Side chains at the interface of a minibinder and transcriptional regulator np20

The target is transcriptional regulator np20 from a Magnetococcales bacterium: MQTGFLPFQHDHDRCKAGILGKADAICRQKKVRLTPQRREVLAILSGSHRCLGAYDILGQMNGRTGRRLAPMAVYRSLEFLMDMGLVHRVGIRNAYFACTHPGHDQRPQFWICRHCDCVVETESYAIANLLPQVAQDIGFNLETVNVELVGVCSDCKGEHS

The starting binder is a 63-residue, three-helix protein: SDAKYRWMAEQRRLVYQQLRDRYGPEYADRRFAQDQQANREYFGKNPEGRRELERFNYFLAQQ

Backbone model:
């Protein structure tokens, strides 16, 4: 069972294939096109255990294809993927991360290492349910939740302790 | 709608600030100019692309 920042418990090929397969299905169901460029951006993100910035994505796309894509094209693809729920923006890093369970109705938490930018997605119901309960207690109509937690992973703690 | 171009412009500003903080203003300015040229070359080939770039640049130029 995966806990924390032990990413080798994820089968990389299976995780990436699962994300891309669900993206195809979601786009088909919503009658929108997962263009080759949009799919390539998602593939780059889903093959990474770190959140990646737009320039990292652009560099990898240009290195793989030999095309000279423009930065605005990457932002357009990211906006589409975020709108579909396939990609999450990590605000504190202005970087992006592929949802490991796209299309699943969950309130995930994203744990970000401030040193290596590694991201772990968790689905703790205890954490997810706490915020609605607090909102109810104070009479607040909770509409949107985004849980990003920043700290230091065990690998980086050994280097910076 | 214009919301997406406003969002894209904000992401570009954040990246500029990150580059400036990490590499200094001269590098960030040079990279910004290179990116603007790449956008013109890539999107300038047809009227729809030019219109989208114009909207993006409009929001980018706003404070």
């Amino acid at each position: 069972m995966q806990t924390g920042f032990l990413p080798f418990q994820h089968d990389h090929d299976r995780c990436k294939a699962g994300i891309l397969g669900k993206a195809d299905a979601i786009c088909r169901q919503k009658k929108v096109r997962l263009t080759p460029q949009r799919r390539e951006v998602l593939a780059i993100l889903s093959g990474s255990h770190r959140c990646l910035g737009a320039y990292d994505i652009l560099g990898q796309m240009n290195g793989r294809t030999g095309r000279r894509l423009a930065p605005m094209a990457v932002y357009r693809s990211l906006e589409f993927l975020m709108d579909m729920g396939l990609v999450h923006r990590v605000g504190i890093r202005n970087a992006y991360f592929a949802c490991t369970h796209p299309g699943h109705d969950q309130r995930p938490q994203f744990w970000i290492c401030r040193h290596c930018d590694c991201v772990v997605e968790t689905e703790s119901y205890a954490i997810a349910n706490l915020l609605p309960q607090v909102a109810q207690d104070i009479g607040f109509n909770l509409e949107t939740v985004n849980v990003e937690l920043v700290g230091v992973c065990s690998d980086c703690k050994g280097e910076h302790s | 709608s214009d919301a997406k171009y406003r969002w894209m412009a904000e992401q570009r500003r954040l990246v500029y600030q990150q580059l400036r903080d990490r590499y200094g203003p001269e590098y960030a300015d040079r990279r910004f100019a290179q990116d603007q040229q790449a956008n013109r070359e890539y999107f300038g080939k047809n009227p729809e692309g030019r219109r989208e770039l114009e909207r993006f640049n409009y929001f980018l130029a706003q404070q």

The site centers on the target's helical stretch from Pro71 to Met82, flanked by Tyr55, the loop from Arg68 to Ala70, and strand residues including Arg89 and Asn94. All structures here, and all judgments of whether binding rises, falls or holds, are computed rather than measured. Mutations are always in the binder, and each variant is made from the template, the best design so far.

1. Binder Gln18 hydrogen-bonds to target Asn94, while Leu53 and Phe56 rest on target Met72. What do Gln18Val, Leu53Val and Phe56Leu do to binding? It is predicted to become much weaker. No reliable pose emerges, so the new contacts are unknown. Valine cannot make glutamine's hydrogen bond, and smaller side chains may leave Met72 exposed.

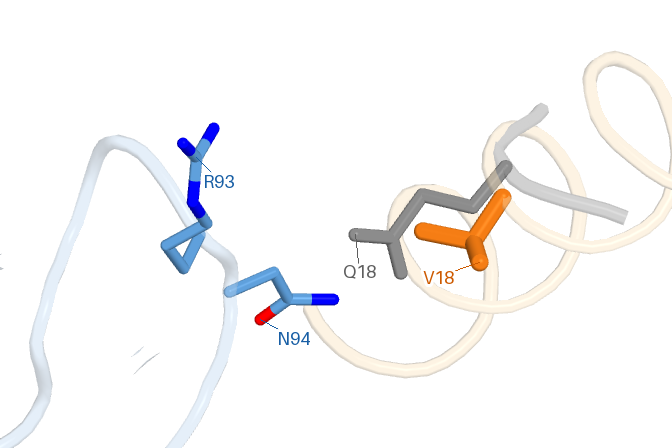
Gln18Val, laid onto the template's pose, beside target Arg93 and Asn94, with the old side chain gray, the new one orange and target residues blue. In every panel, a dashed line is a polar contact in that particular model; a bond that most other predictions lack is treated as absent in the text.

2. Binder Leu14 touches target Asn94, and Tyr42 hydrogen-bonds to target Gln37 while lying against Leu69, Ala70 and Ala73. Do Leu14Phe, Tyr42Trp and Phe56Asn impair binding? Yes, severely, according to the prediction. The binder cannot be placed with confidence. Larger rings may fit poorly, and polar asparagine is an unlikely partner for the target's methionine.

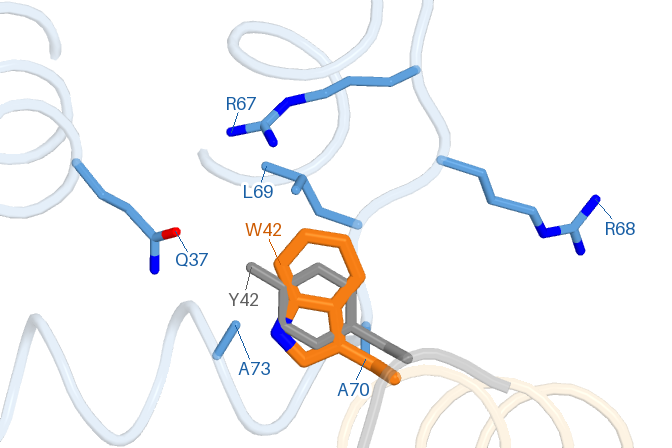
Tyr42Trp near target Gln37, Leu69, Ala70 and Ala73.

3. Binder Arg12 hydrogen-bonds to target Tyr55 and leans on Tyr75, while Phe43 covers target Met72, Ala73 and Arg76. After Arg12Trp, Phe43Tyr and Phe56Gly, how does the variant compare with the template? It is predicted to bind far worse. Its pose is uncertain, but glycine removes a side chain from Met72 and may also loosen helix 3.

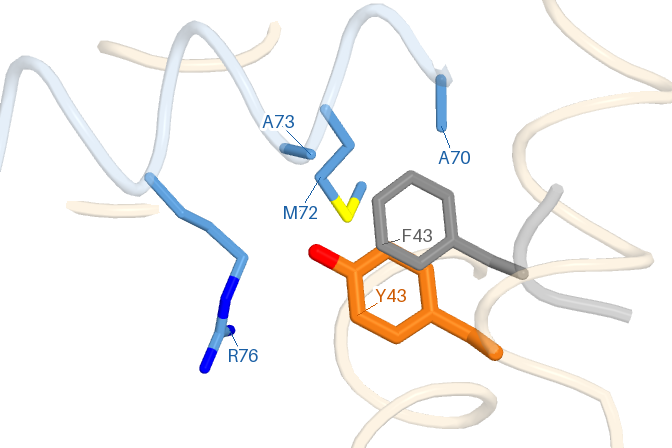
Phe43Tyr near target Met72, Ala73 and Arg76.

4. Binder Met8 lies among target Met72, Tyr75 and Arg76, and Arg31 rests on target Tyr55. Do Met8Val, Arg31Asn and Phe56Trp raise, lower or preserve binding? They lower predicted binding sharply, leaving no dependable pose. Every variant so far replaces Phe56, which suggests that it matters, although other mutations always accompany its replacement.

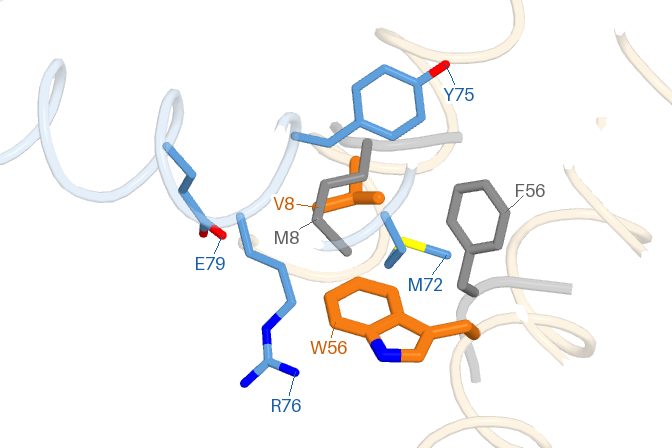
Met8Val and Phe56Trp near target Met72, Tyr75, Arg76 and Glu79.

5. Binder Arg12 still contacts target Tyr55 and Tyr75. What follows from Arg12Phe alone? Predicted binding becomes much stronger. The ring settles against target Pro71 and Tyr75, nonpolar surfaces that probably suit it better than a flexible, charged arginine. Binder Tyr5, Val15 and Gln34 gain contacts with target Met72, Ala54 and Arg68, respectively, while Gln11 and Gln18 lose hydrogen bonds. This variant becomes the template.

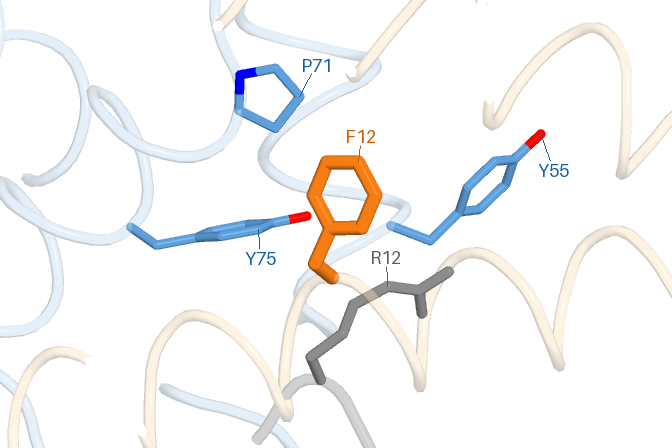
Arg12Phe near target Tyr55, Pro71 and Tyr75.

6. Binder Ala38 now touches target Arg68. Does Ala38His impair binding? Yes, the predicted loss is large. Histidine reaches both Arg68 and Ala70, but the contacts just gained by binder Tyr5, Val15 and Gln34 disappear. In this template, the larger side chain may shift how the binder sits.

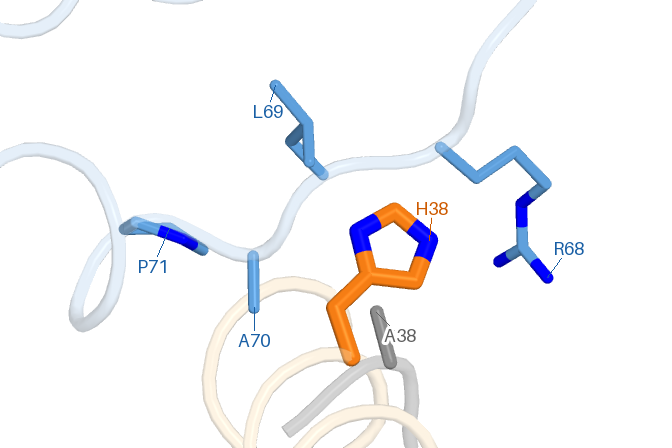
Ala38His beside the target stretch from Arg68 to Pro71.

7. Binder Val15 touches target Ala54 and Tyr55, Arg31 only grazes Tyr55, and Asn39 hydrogen-bonds to the backbone of target Met72. How does a variant with Val15Ala, Arg31Leu and Asn39His compare? It is predicted to bind worse. Histidine keeps the backbone bond and leucine meets Tyr55, but alanine no longer reaches Ala54. Binder Tyr5 and Trp7 also lose target Met72 and Tyr96, respectively, so lost packing may outweigh the gains.

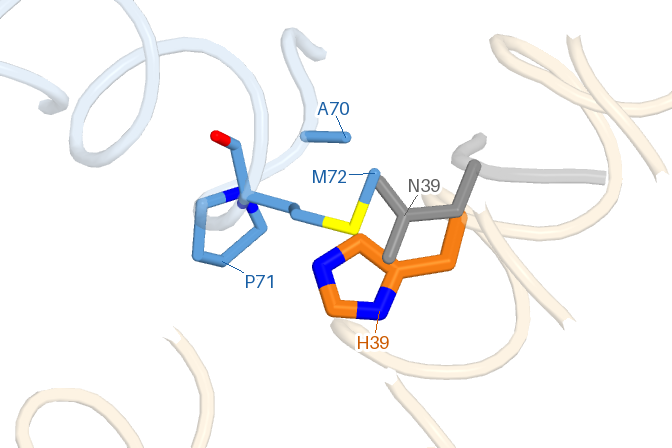
Asn39His near target Ala70, Pro71 and Met72.

8. Binder Val15 offers target Ala54 and Tyr55 a purely nonpolar surface. Does Val15Asp raise, lower or preserve binding? It roughly preserves predicted binding. Aspartate stays against Tyr55 and hydrogen-bonds to target Tyr75 and Asn94, perhaps just repaying the cost of taking a charge out of water. The template keeps valine.

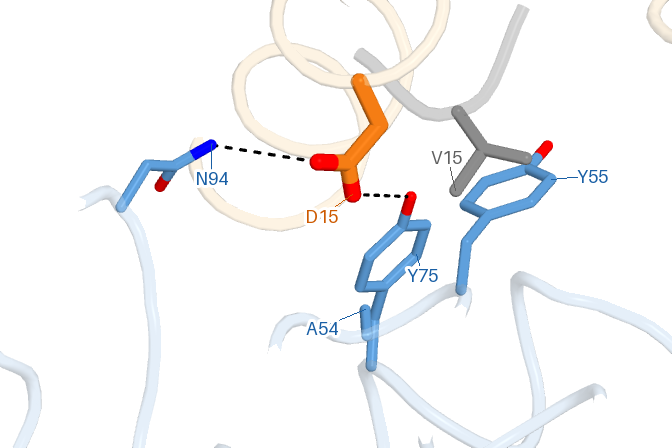
Val15Asp among target Ala54, Tyr55, Tyr75 and Asn94.

9. Binder Phe12 lies on target Pro71 and Tyr75, Val15 on Ala54 and Tyr55, and Tyr42 on Ala70 and Ala73. What is the effect of Phe12Tyr, Val15Glu and Tyr42Phe? Binding is predicted to weaken greatly. Yet the new tyrosine hydrogen-bonds to target Tyr55, glutamate bonds to the backbone of target Ala54, and Phe42 keeps its neighbors. Burying the added polar groups may cost more than their bonds return.

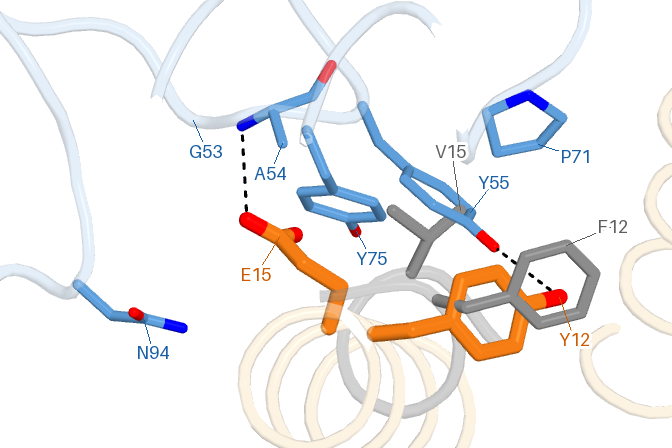
Val15Glu and Phe12Tyr near target Ala54, Tyr55, Pro71 and Tyr75.

10. Binder Leu14 skims target Asn94, Ala38 meets Arg68, and Phe43 spans Met72, Ala73 and Arg76. Do Leu14Ile, Ala38Leu and Phe43His impair binding? Yes, heavily, in the model. Isoleucine rests on Asn94 and leucine extends to target Ala70, but histidine misses Arg76. A smaller, more polar ring may cover this patch less well, though its share of the loss is unknown.

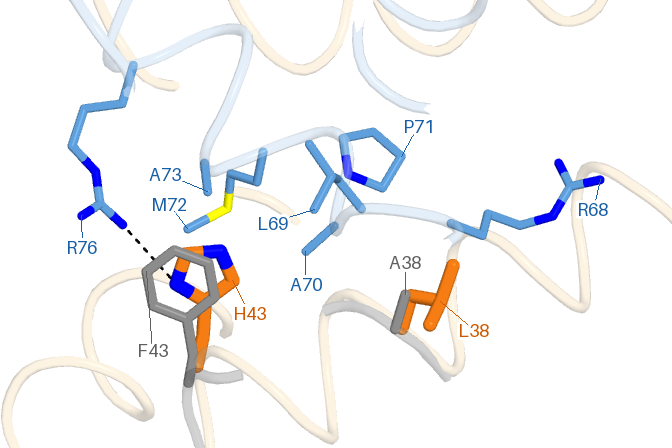
Phe43His and Ala38Leu near target Arg68, Ala70, Met72, Ala73 and Arg76.

11. Binder Tyr5 touches target Met72, Leu53 only brushes it, and Leu19 lies on target Tyr55. After Tyr5Glu, Leu19Ile and Leu53Val, how does the variant compare? It is expected to bind far worse, and no trustworthy pose is found. A charge beside Met72 may be unwelcome, and the β-branched isoleucine and valine generally suit helices less well than leucine.

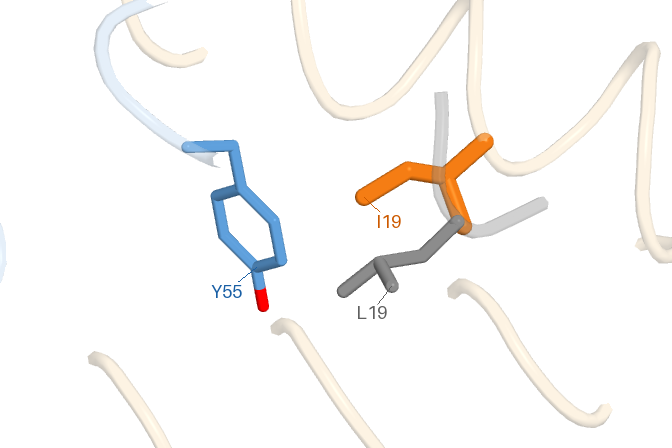
Leu19Ile beside target Tyr55.

12. Binder Pro25, in helix 2, makes no lasting contact with the target. Does Pro25Ala raise, lower or preserve binding? Predicted binding is essentially preserved. Alanine also stays clear of the target, which probably explains the indifference. The template keeps proline.

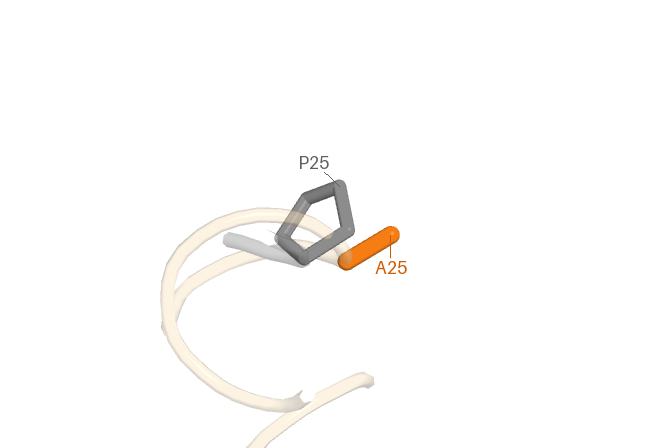
Pro25Ala, with no target residue close enough to draw.

13. Binder Val15 touches target Ala54 and Tyr55, Ala38 touches Arg68, and the loop residue Asn46 has no regular partner. What do Val15Asp, Ala38His and Asn46Ser do together? Predicted binding becomes stronger, and this variant becomes the template. Aspartate hydrogen-bonds to target Tyr75 and Asn94, histidine rests on Ala70, and serine stays off the interface. Binder Gln11 and Asp35 regain hydrogen bonds to target Arg89 and Tyr55, respectively. Alone, Val15Asp is neutral and Ala38His strongly unfavorable in the predictions, while Asn46Ser is untested, so the gain belongs to the combination. The contacts do not explain why.

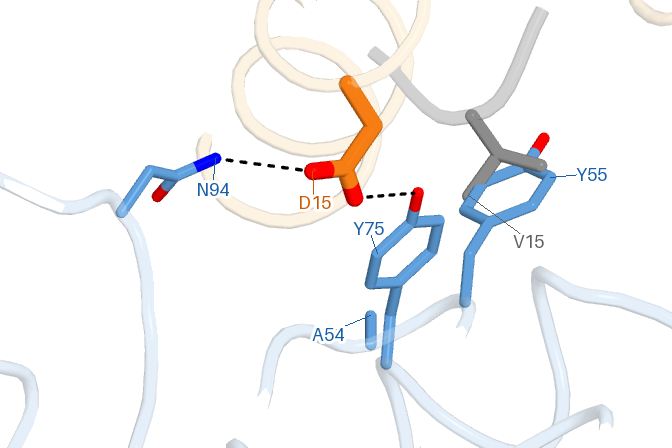
Val15Asp near target Ala54, Tyr55, Tyr75 and Asn94.

14. Binder Glu54, in helix 3, has no persistent contact with the target. Does Glu54Ala impair binding? No, predicted binding is left about the same. Alanine makes no steady contact either, so this charge seems dispensable. The template stays as it is.

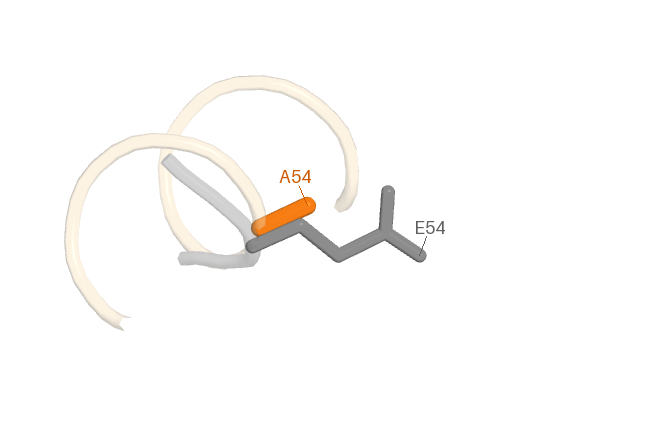
Glu54Ala, with no target residue within drawing range.

15. Binder Trp7 spreads across target Tyr75, Glu79, Met82 and Tyr96, whereas Tyr27 and Arg40 lie off the interface. How does a variant with Trp7Met, Tyr27Glu and Arg40Gln compare? It is predicted to bind much worse. Methionine merely grazes Glu79, and the other replacements stay clear of the target. Losing the broad indole ring is the likeliest cause, though effects on the binder's fold cannot be excluded.

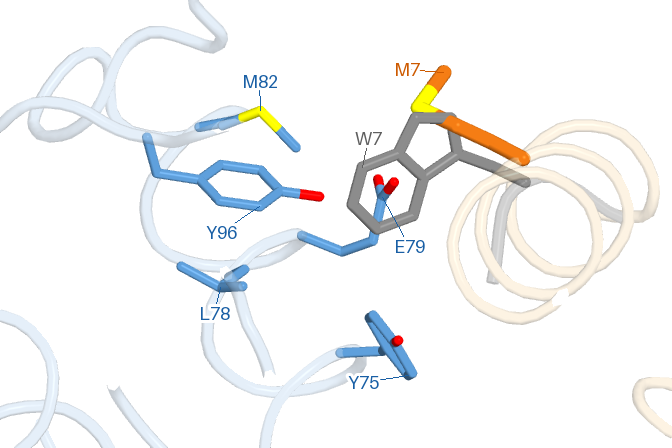
Trp7Met near target Tyr75, Glu79, Met82 and Tyr96.

16. Binder Asp35 hydrogen-bonds to target Tyr55 and sits against Pro71. Does Asp35Phe raise, lower or preserve binding? It lowers predicted binding greatly. The ring contacts target Tyr55, Leu58 and Pro71 but cannot make that hydrogen bond. Binder Trp7, Asp15 and Arg31 each lose some packing, suggesting that the added bulk disturbs the wider fit.

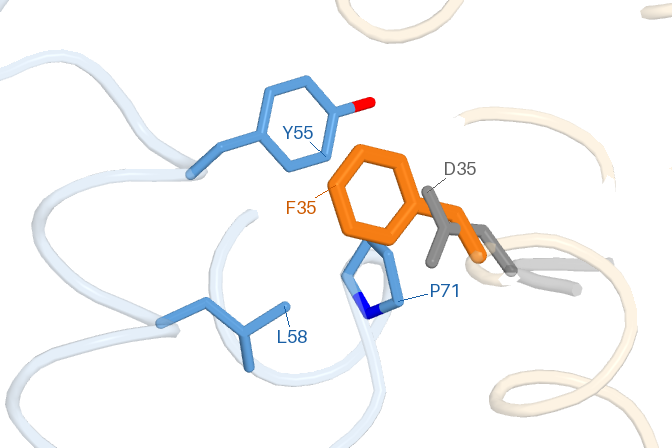
Asp35Phe near target Tyr55, Leu58 and Pro71.

17. Binder Lys4 lies against target Glu79, Leu14 touches Asn94, and Glu52 forms a salt bridge with Arg76. What consequence do Lys4Glu, Leu14Met and Glu52Arg have? Predicted binding becomes weaker. Methionine keeps the Asn94 contact, but binder Glu4 now faces target Glu79 and binder Arg52 faces target Arg76. Repulsion between like charges is the probable reason.

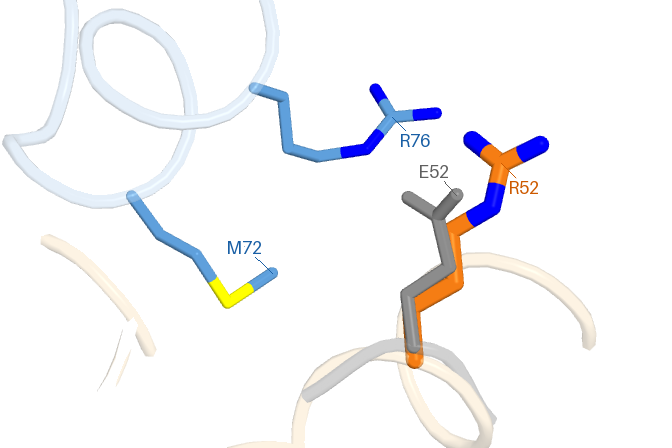
Glu52Arg near target Met72 and Arg76.

The best design overall is variant 13, which carries Arg12Phe, Val15Asp, Ala38His and Asn46Ser. It has a confidently modelled interface and is predicted to bind far better than the starting design: SDAKYRWMAEQFRLDYQQLRDRYGPEYADRRFAQDQQHNREYFGKSPEGRRELERFNYFLAQQ

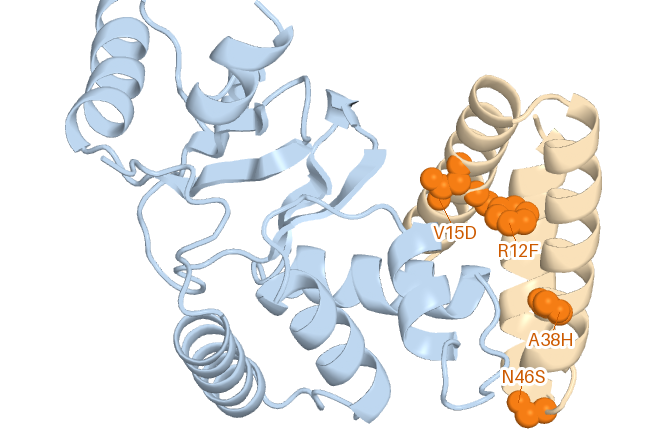
The final complex, with the target pale blue, the binder pale orange and side chains that differ from the start as orange spheres.

What does this target want from a binder? The predictions most clearly favor phenylalanine at binder position 12, against target Pro71 and Tyr75. They also favor keeping the broad Trp7 beside target Met82 and Tyr96, the nonpolar Met8, Phe43 and Phe56 around target Met72, and Tyr42 by target Ala70, although these preferences come from grouped mutations.

Among the binder's polar residues, the favored design has a small hydrogen-bond acceptor, Asp35, at target Tyr55, with Gln11 bonding to Arg89 and Asn39 to the Met72 backbone. Asp15 and His38 are favored only in combination, alongside Ser46. Charges are best kept complementary, with binder Lys4 by target Glu79 and binder Glu52 by target Arg76. The predictions argue against reversing those charges together, putting a bulky ring at position 35, enlarging position 38 on its own, or stripping the nonpolar cover from the target's central helix.